The binder covers a mostly helical, tyrosine-rich surface of a HEAT repeat domain-containing protein from Bacteroidota, with charged side chains around it and a loop near the N-terminus alongside. Every structure and outcome here is a prediction, with no affinity measurements behind it.

Target: MKTINQIIKELIPPADYQHRNGFSNEHLVLNLTDQDKREVEKRLIEMLETKDDELIGETLAILKSTDSLTSLNKRLNSAKSATSKIIWASYINEVKGGDTEMKDLALKEFDNVKDKYSRITIFHYLSQFQDSRIKEKIRSYIDHSDYLTAYNARTALGIDTQEIVTRERNKDKNWWEFWKK

Starting design, a 67-residue minibinder: MTTKELVELVRKQHPDALRVFGEMMEQAYKEGKLDELDDEVLTLLIDAGIPTQKVLNAIRKFKEEKQ

Each round mutates the parent, the best design so far, and is judged against it. Mutations are always in the binder.

## Round 1: L56P

Leu56, in helix 4, rests against the target's Ile120 and Thr121 and hydrogen-bonds to Thr121 through its backbone. What does L56P do?

Result: The variant ranks lower and has no reliable pose. Proline lacks a backbone NH and probably distorts the helix.

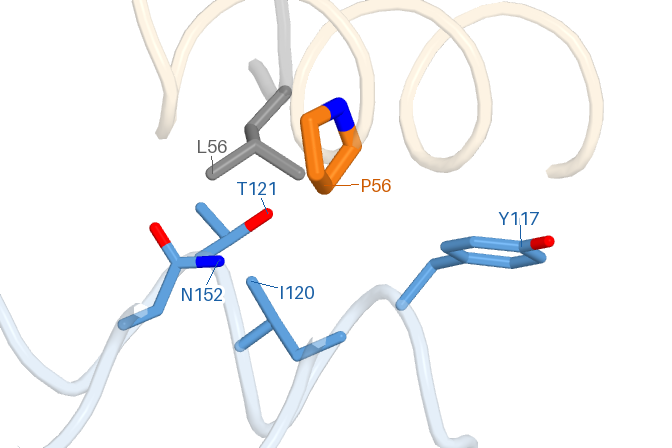
L56P beside target Tyr117, Ile120 and Thr121, with the old side chain gray, the new one orange and target residues blue. Dashes in these pictures mark polar contacts in a single prediction; the discussion ignores those that don't recur across predictions.

## Round 2: V55T, R60L

In helix 4, Val55 grazes target Asn21, while Arg60 forms a salt bridge with target Glu54 and touches Thr83 and Thr121. How do V55T and R60L fare?

Result: Predicted affinity falls, and the binder cannot be placed with confidence. Leucine offers Glu54 no polar partner, but either mutation could be responsible.

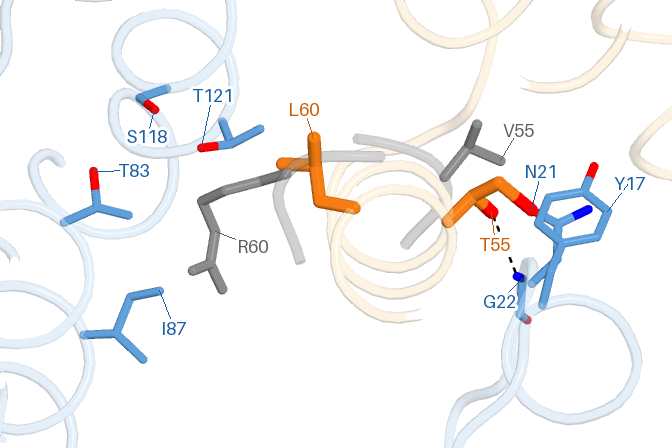
R60L and V55T with target Asn21, Thr83, Ile87 and Thr121.

## Round 3: I46F, F62M

Ile46, in helix 3, lies against target Tyr151; Phe62, in helix 4, has no lasting target contact. What follows from I46F with F62M?

Result: This is a poorer predicted binder, with an uncertain pose. Phenylalanine may crowd Tyr151, or methionine may disturb the binder's own packing.

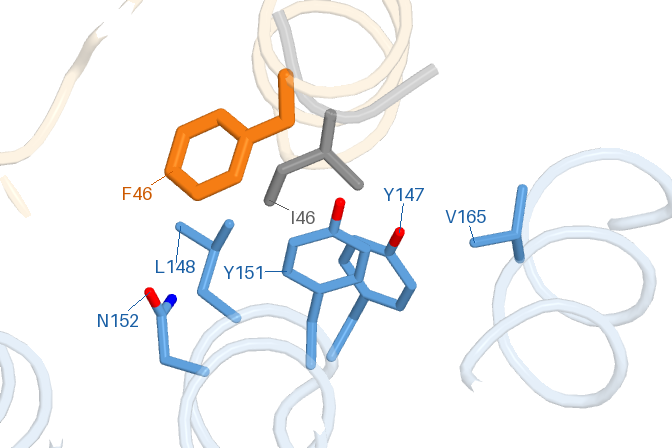
I46F among target Tyr147, Leu148 and Tyr151.

## Round 4: R11K, D38I, R60Y

Arg11, in helix 1, makes no steady target contact. Asp38, in helix 3, touches target Tyr117, and Arg60 pairs with target Glu54. What happens with R11K, D38I and R60Y?

Result: The variant ranks far higher and becomes the parent. Lys11 stays off the target, Ile38 meets Tyr117, and Tyr60 hydrogen-bonds to Glu54 while contacting Thr83, Ile87 and Thr121. The pose shifts, bringing binder Asp35 to Tyr117, Thr52 to Asn152 and Lys63 to Asp115. Isoleucine plausibly suits an aromatic neighbor, and tyrosine adds nonpolar contact while still satisfying Glu54, but their contributions cannot be separated.

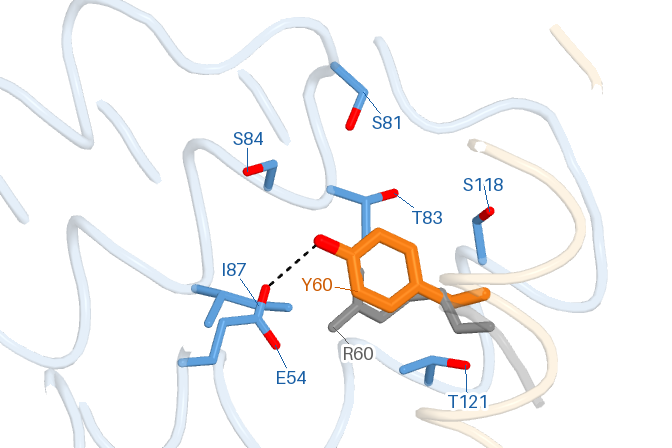
R60Y with target Glu54, Thr83, Ile87 and Thr121.

## Round 5: Q53S

Gln53, in helix 4, hydrogen-bonds to the backbone of target Thr121 and leans on His124. How does Q53S compare?

Result: It is computed to be unfavorable. Serine keeps neither contact, probably because it is too short.

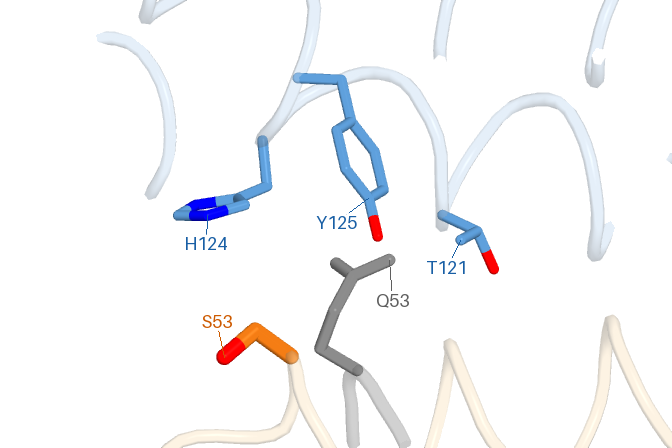
Q53S near target Thr121, His124 and Tyr125.

## Round 6: Q27K, K54D

Gln27, in helix 2, has no persistent target contact, and the binder's Lys54, in helix 4, hydrogen-bonds to the backbone of target Phe23. What do Q27K and K54D do?

Result: Predicted affinity rises, and both are carried forward. Lys27 stays clear of the target. Asp54 lies against Phe23, joined by binder Gln13 and Leu18, while binder Glu26 hydrogen-bonds to Tyr17. Closer packing around this target loop may explain the gain, though neither mutation is tested alone.

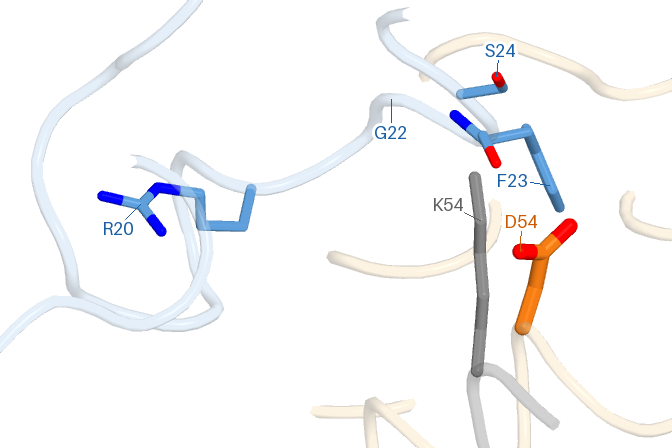
K54D beside target Arg20, Gly22, Phe23 and Ser24.

## Round 7: Q53E

Gln53 still contacts target His124 and the Thr121 backbone. What about Q53E, similar in shape but charged?

Result: The variant is a much poorer predicted binder. Glu53 touches His124 but loses the hydrogen bond, and the shifted pose takes binder Gln13 and Leu18 off Phe23. The likely cause is that a carboxylate, unlike an amide, cannot donate a hydrogen bond to a backbone carbonyl.

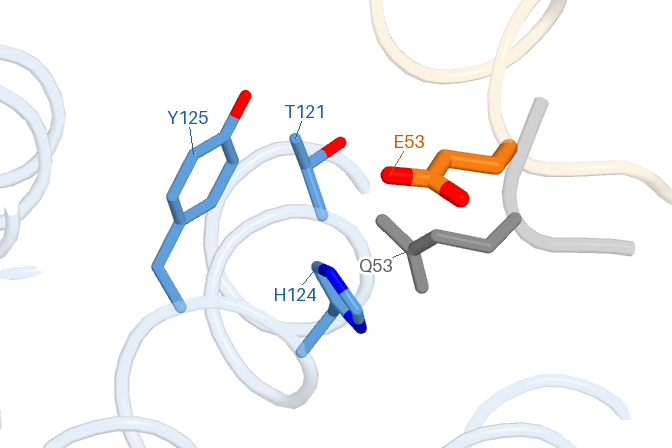
Q53E with target Thr121, His124 and Tyr125.

## Round 8: D35L

Asp35, in helix 3, sits against target Tyr117. What is the effect of D35L?

Result: Predicted affinity falls sharply. Leu35 still touches Tyr117, but the binder moves, losing contacts with Phe23 and Gln18, meeting target Trp175 and Trp179, and placing its Asp39 near the like-charged target Asp146. The added hydrophobic surface may encourage a different, less favorable pose.

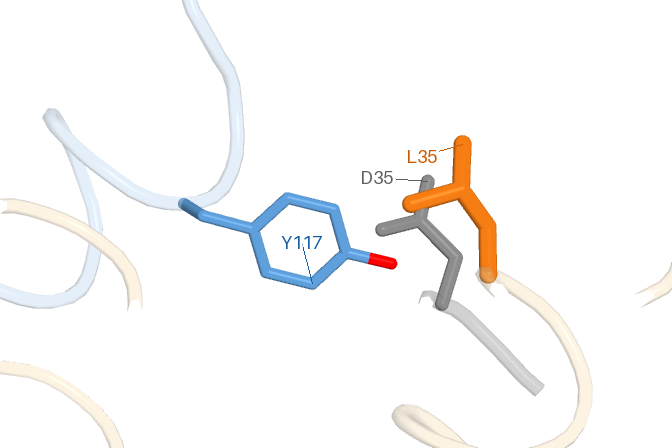
D35L next to target Tyr117.

## Round 9: R19T, I46M, L56F

Arg19, in helix 2, touches target Gln18; Ile46 contacts Tyr147 and Tyr151; and Leu56 rests on Ile120 and Thr121. How do R19T, I46M and L56F fare?

Result: The design ranks far lower, with no dependable pose. Phenylalanine may be too large for the leucine's site, but the cause is unresolved.

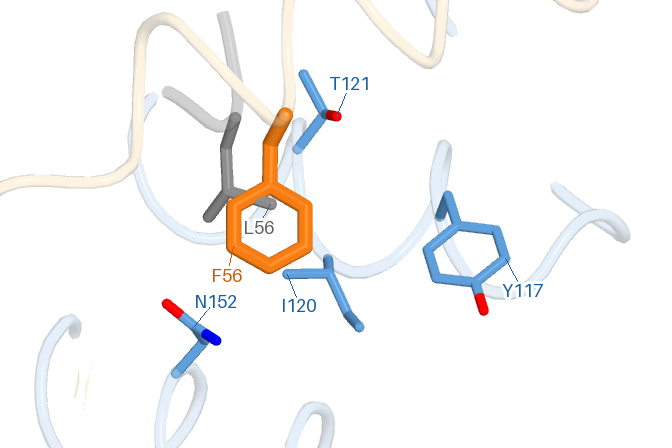
L56F among target Tyr117, Ile120, Thr121 and Asn152.

## Round 10: K63F

Lys63, in helix 4, lies along target Tyr117 in this parent. What does K63F change?

Result: Predicted affinity is about the same, so the parent stays. Phe63 also contacts Tyr117, suggesting that a ring and lysine's hydrocarbon stem serve similarly here.

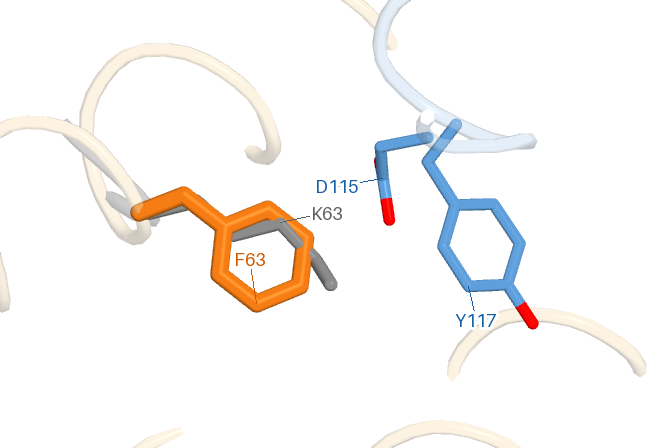
K63F with target Asp115 and Tyr117.

## Round 11: D35S

The parent retains Asp35 against target Tyr117. How does D35S compare?

Result: The two rank about level, and Asp35 is kept. Ser35 maintains the contact. Taken with D35L, this suggests that being small and polar matters more here than being charged.

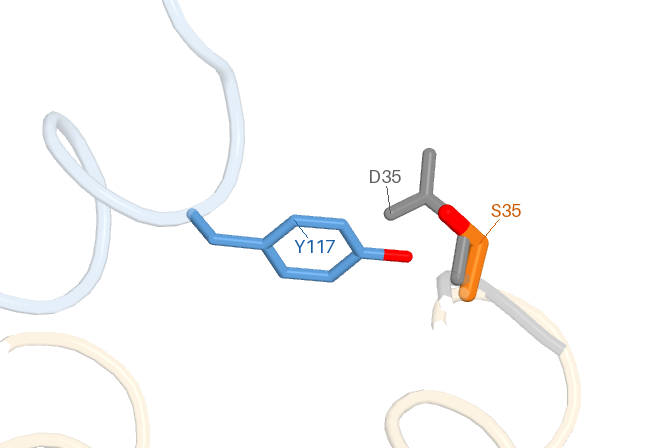
D35S next to target Tyr117.

## Round 12: Q13K, I38D, Y60R

Gln13, in a binder loop, touches target Phe23; Ile38 meets Tyr117; and Tyr60 engages Glu54, Thr83 and Ile87. What happens when Q13K accompanies the reversions I38D and Y60R?

Result: The combination is computed to be strongly unfavorable, and the pose shifts. Lys13 leaves Phe23, Asp38 only brushes Tyr117, and Arg60 forms a salt bridge with Glu54 but misses Ile87. This fits round 4 in suggesting that nonpolar contact matters, although Q13K may share the blame.

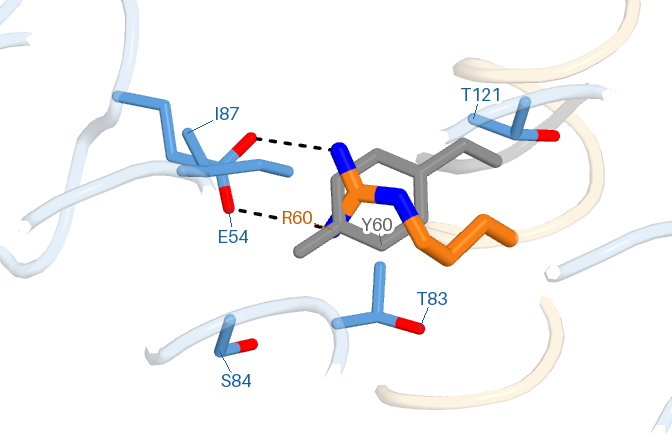
Y60R with target Glu54, Thr83, Ile87 and Thr121.

## Round 13: D39L, D54W, E65Y

Asp39, in helix 3, forms a salt bridge with target Lys116, hydrogen-bonds to Tyr117 and touches Leu148. In helix 4, Asp54 meets target Phe23 and Glu65 meets Tyr17. What do D39L, D54W and E65Y do?

Result: Predicted affinity falls. Leu39 keeps only Leu148, Trp54 stays on Phe23, and Tyr65 contacts target Ala15, Asp16 and Tyr17, hydrogen-bonding to the Ala15 backbone. Losing the polar bonds of Asp39 may outweigh these additions.

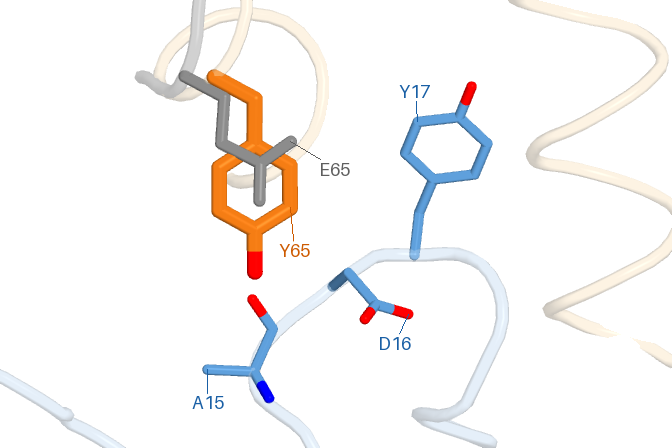
E65Y beside target Ala15, Asp16 and Tyr17.

## Round 14: N57G

Asn57, in helix 4, hydrogen-bonds to target Tyr125. What follows from N57G?

Result: The variant is a poorer predicted binder. Gly57 makes no steady contact, and binder Gln53 loses its bond to Thr121. Glycine removes a polar side chain and probably loosens the helix too.

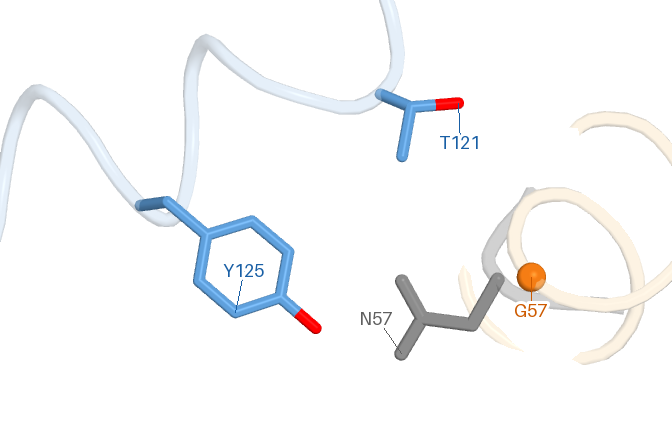
N57G near target Thr121 and Tyr125.

## Round 15: G22W

Gly22, in helix 2, makes only glancing contact with target Tyr17. How does G22W fare?

Result: It is computed to be favorable and joins the parent. Trp22 lies against target Gln18 and His19. Binder Asp54 gains a hydrogen bond to the Ser24 backbone and Glu64 one to Ser81, although Glu26 and Phe62 leave Tyr17. The indole probably fills space beside the loop that glycine leaves empty.

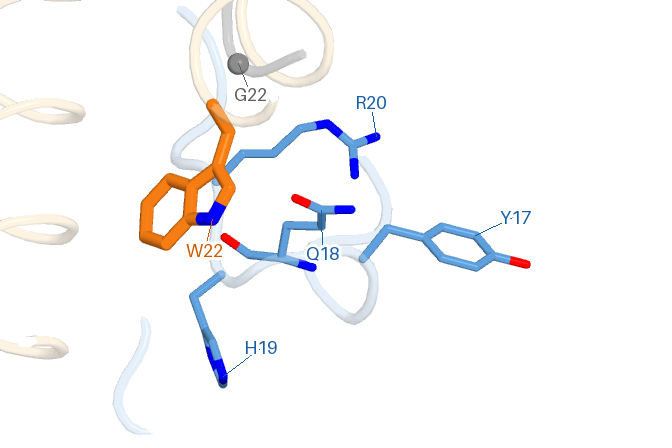
G22W with target Tyr17, Gln18, His19 and Arg20.

## Round 16: I59L, K63P

Ile59 and Lys63, both in helix 4, contact target Tyr117, and Lys63 forms a salt bridge with Asp115 in this parent. What do I59L and K63P do?

Result: Predicted affinity falls steeply. Neither new residue holds a target contact, and the shifted binder loses packing against Phe23. Since phenylalanine is tolerated at 63, helix disruption by proline is a likelier cause than lost charge, though I59L may contribute.

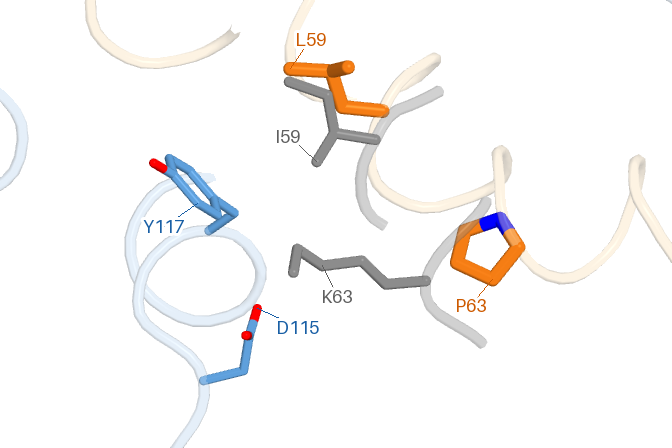
K63P and I59L near target Asp115 and Tyr117.

## Round 17: L18I, Q53M, I59Y

Leu18, in helix 2, contacts target Asn21, Gly22 and Phe23; Gln53 engages Thr121 and His124; and Ile59 touches Tyr117. What comes of L18I, Q53M and I59Y?

Result: The variant ranks much lower. Ile18 keeps only Asn21, adding a backbone hydrogen bond there. Met53 touches His124 and Tyr125 without bonding to Thr121, and Tyr59 stays on Tyr117. The lost Phe23 packing and Thr121 bond are both plausible causes.

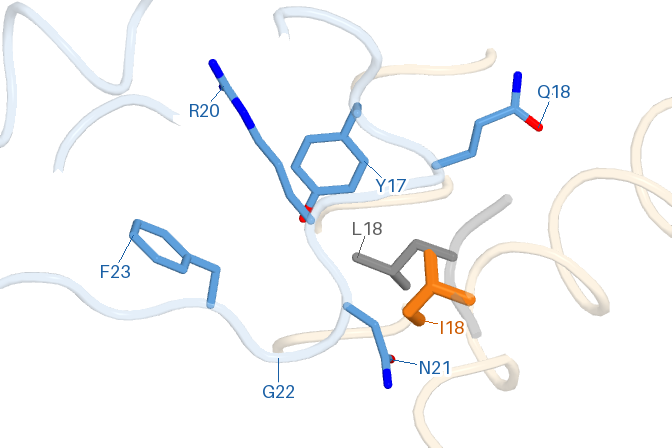
L18I beside target Asn21, Gly22 and Phe23.

## What the target wants

The best design comes from round 15 and carries R11K, G22W, Q27K, D38I, K54D and R60Y. It ranks far higher than the start, with a confidently predicted interface.

Final design: MTTKELVELVKKQHPDALRVFWEMMEKAYKEGKLDELIDEVLTLLIDAGIPTQDVLNAIYKFKEEKQ

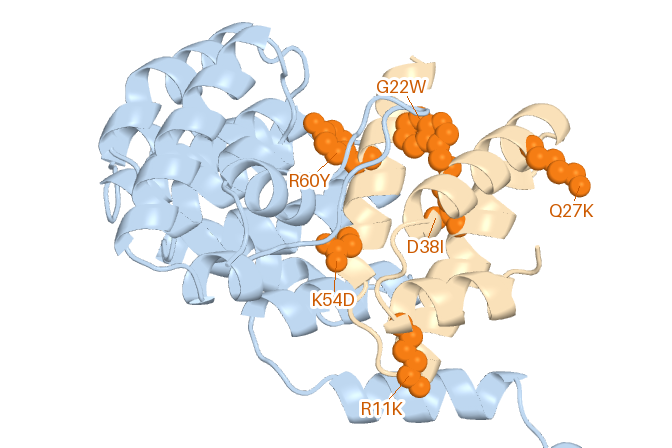
The final complex, with the target pale blue, the binder pale orange and side chains that differ from the start as orange spheres.

In binder helix 4, the predictions favor an amide at 53 for the target's Thr121 backbone, asparagine at 57 for Tyr125, and leucine at 56 against Ile120. Tyrosine at 60 combines a hydrogen bond to target Glu54 with packing on Ile87. Around target Tyr117, they favor isoleucine at binder positions 38 and 59, a small polar residue at 35, and aspartate at 39, which also pairs with Lys116; 63 accepts lysine or phenylalanine. Binder Ile46 covers Tyr147 and Tyr151. The target's N-terminal loop suits tryptophan at binder position 22, with Gln13, Leu18 and Asp54 gathered around Phe23.

The evidence is clearest at 22, 35, 53 and 57, where single mutations change the ranking; most other preferences rest on combined mutations. The predictions argue against proline or glycine at the tested helix 4 positions, leucine at 35, losing the amide at 53, and changes that pull the binder off Phe23.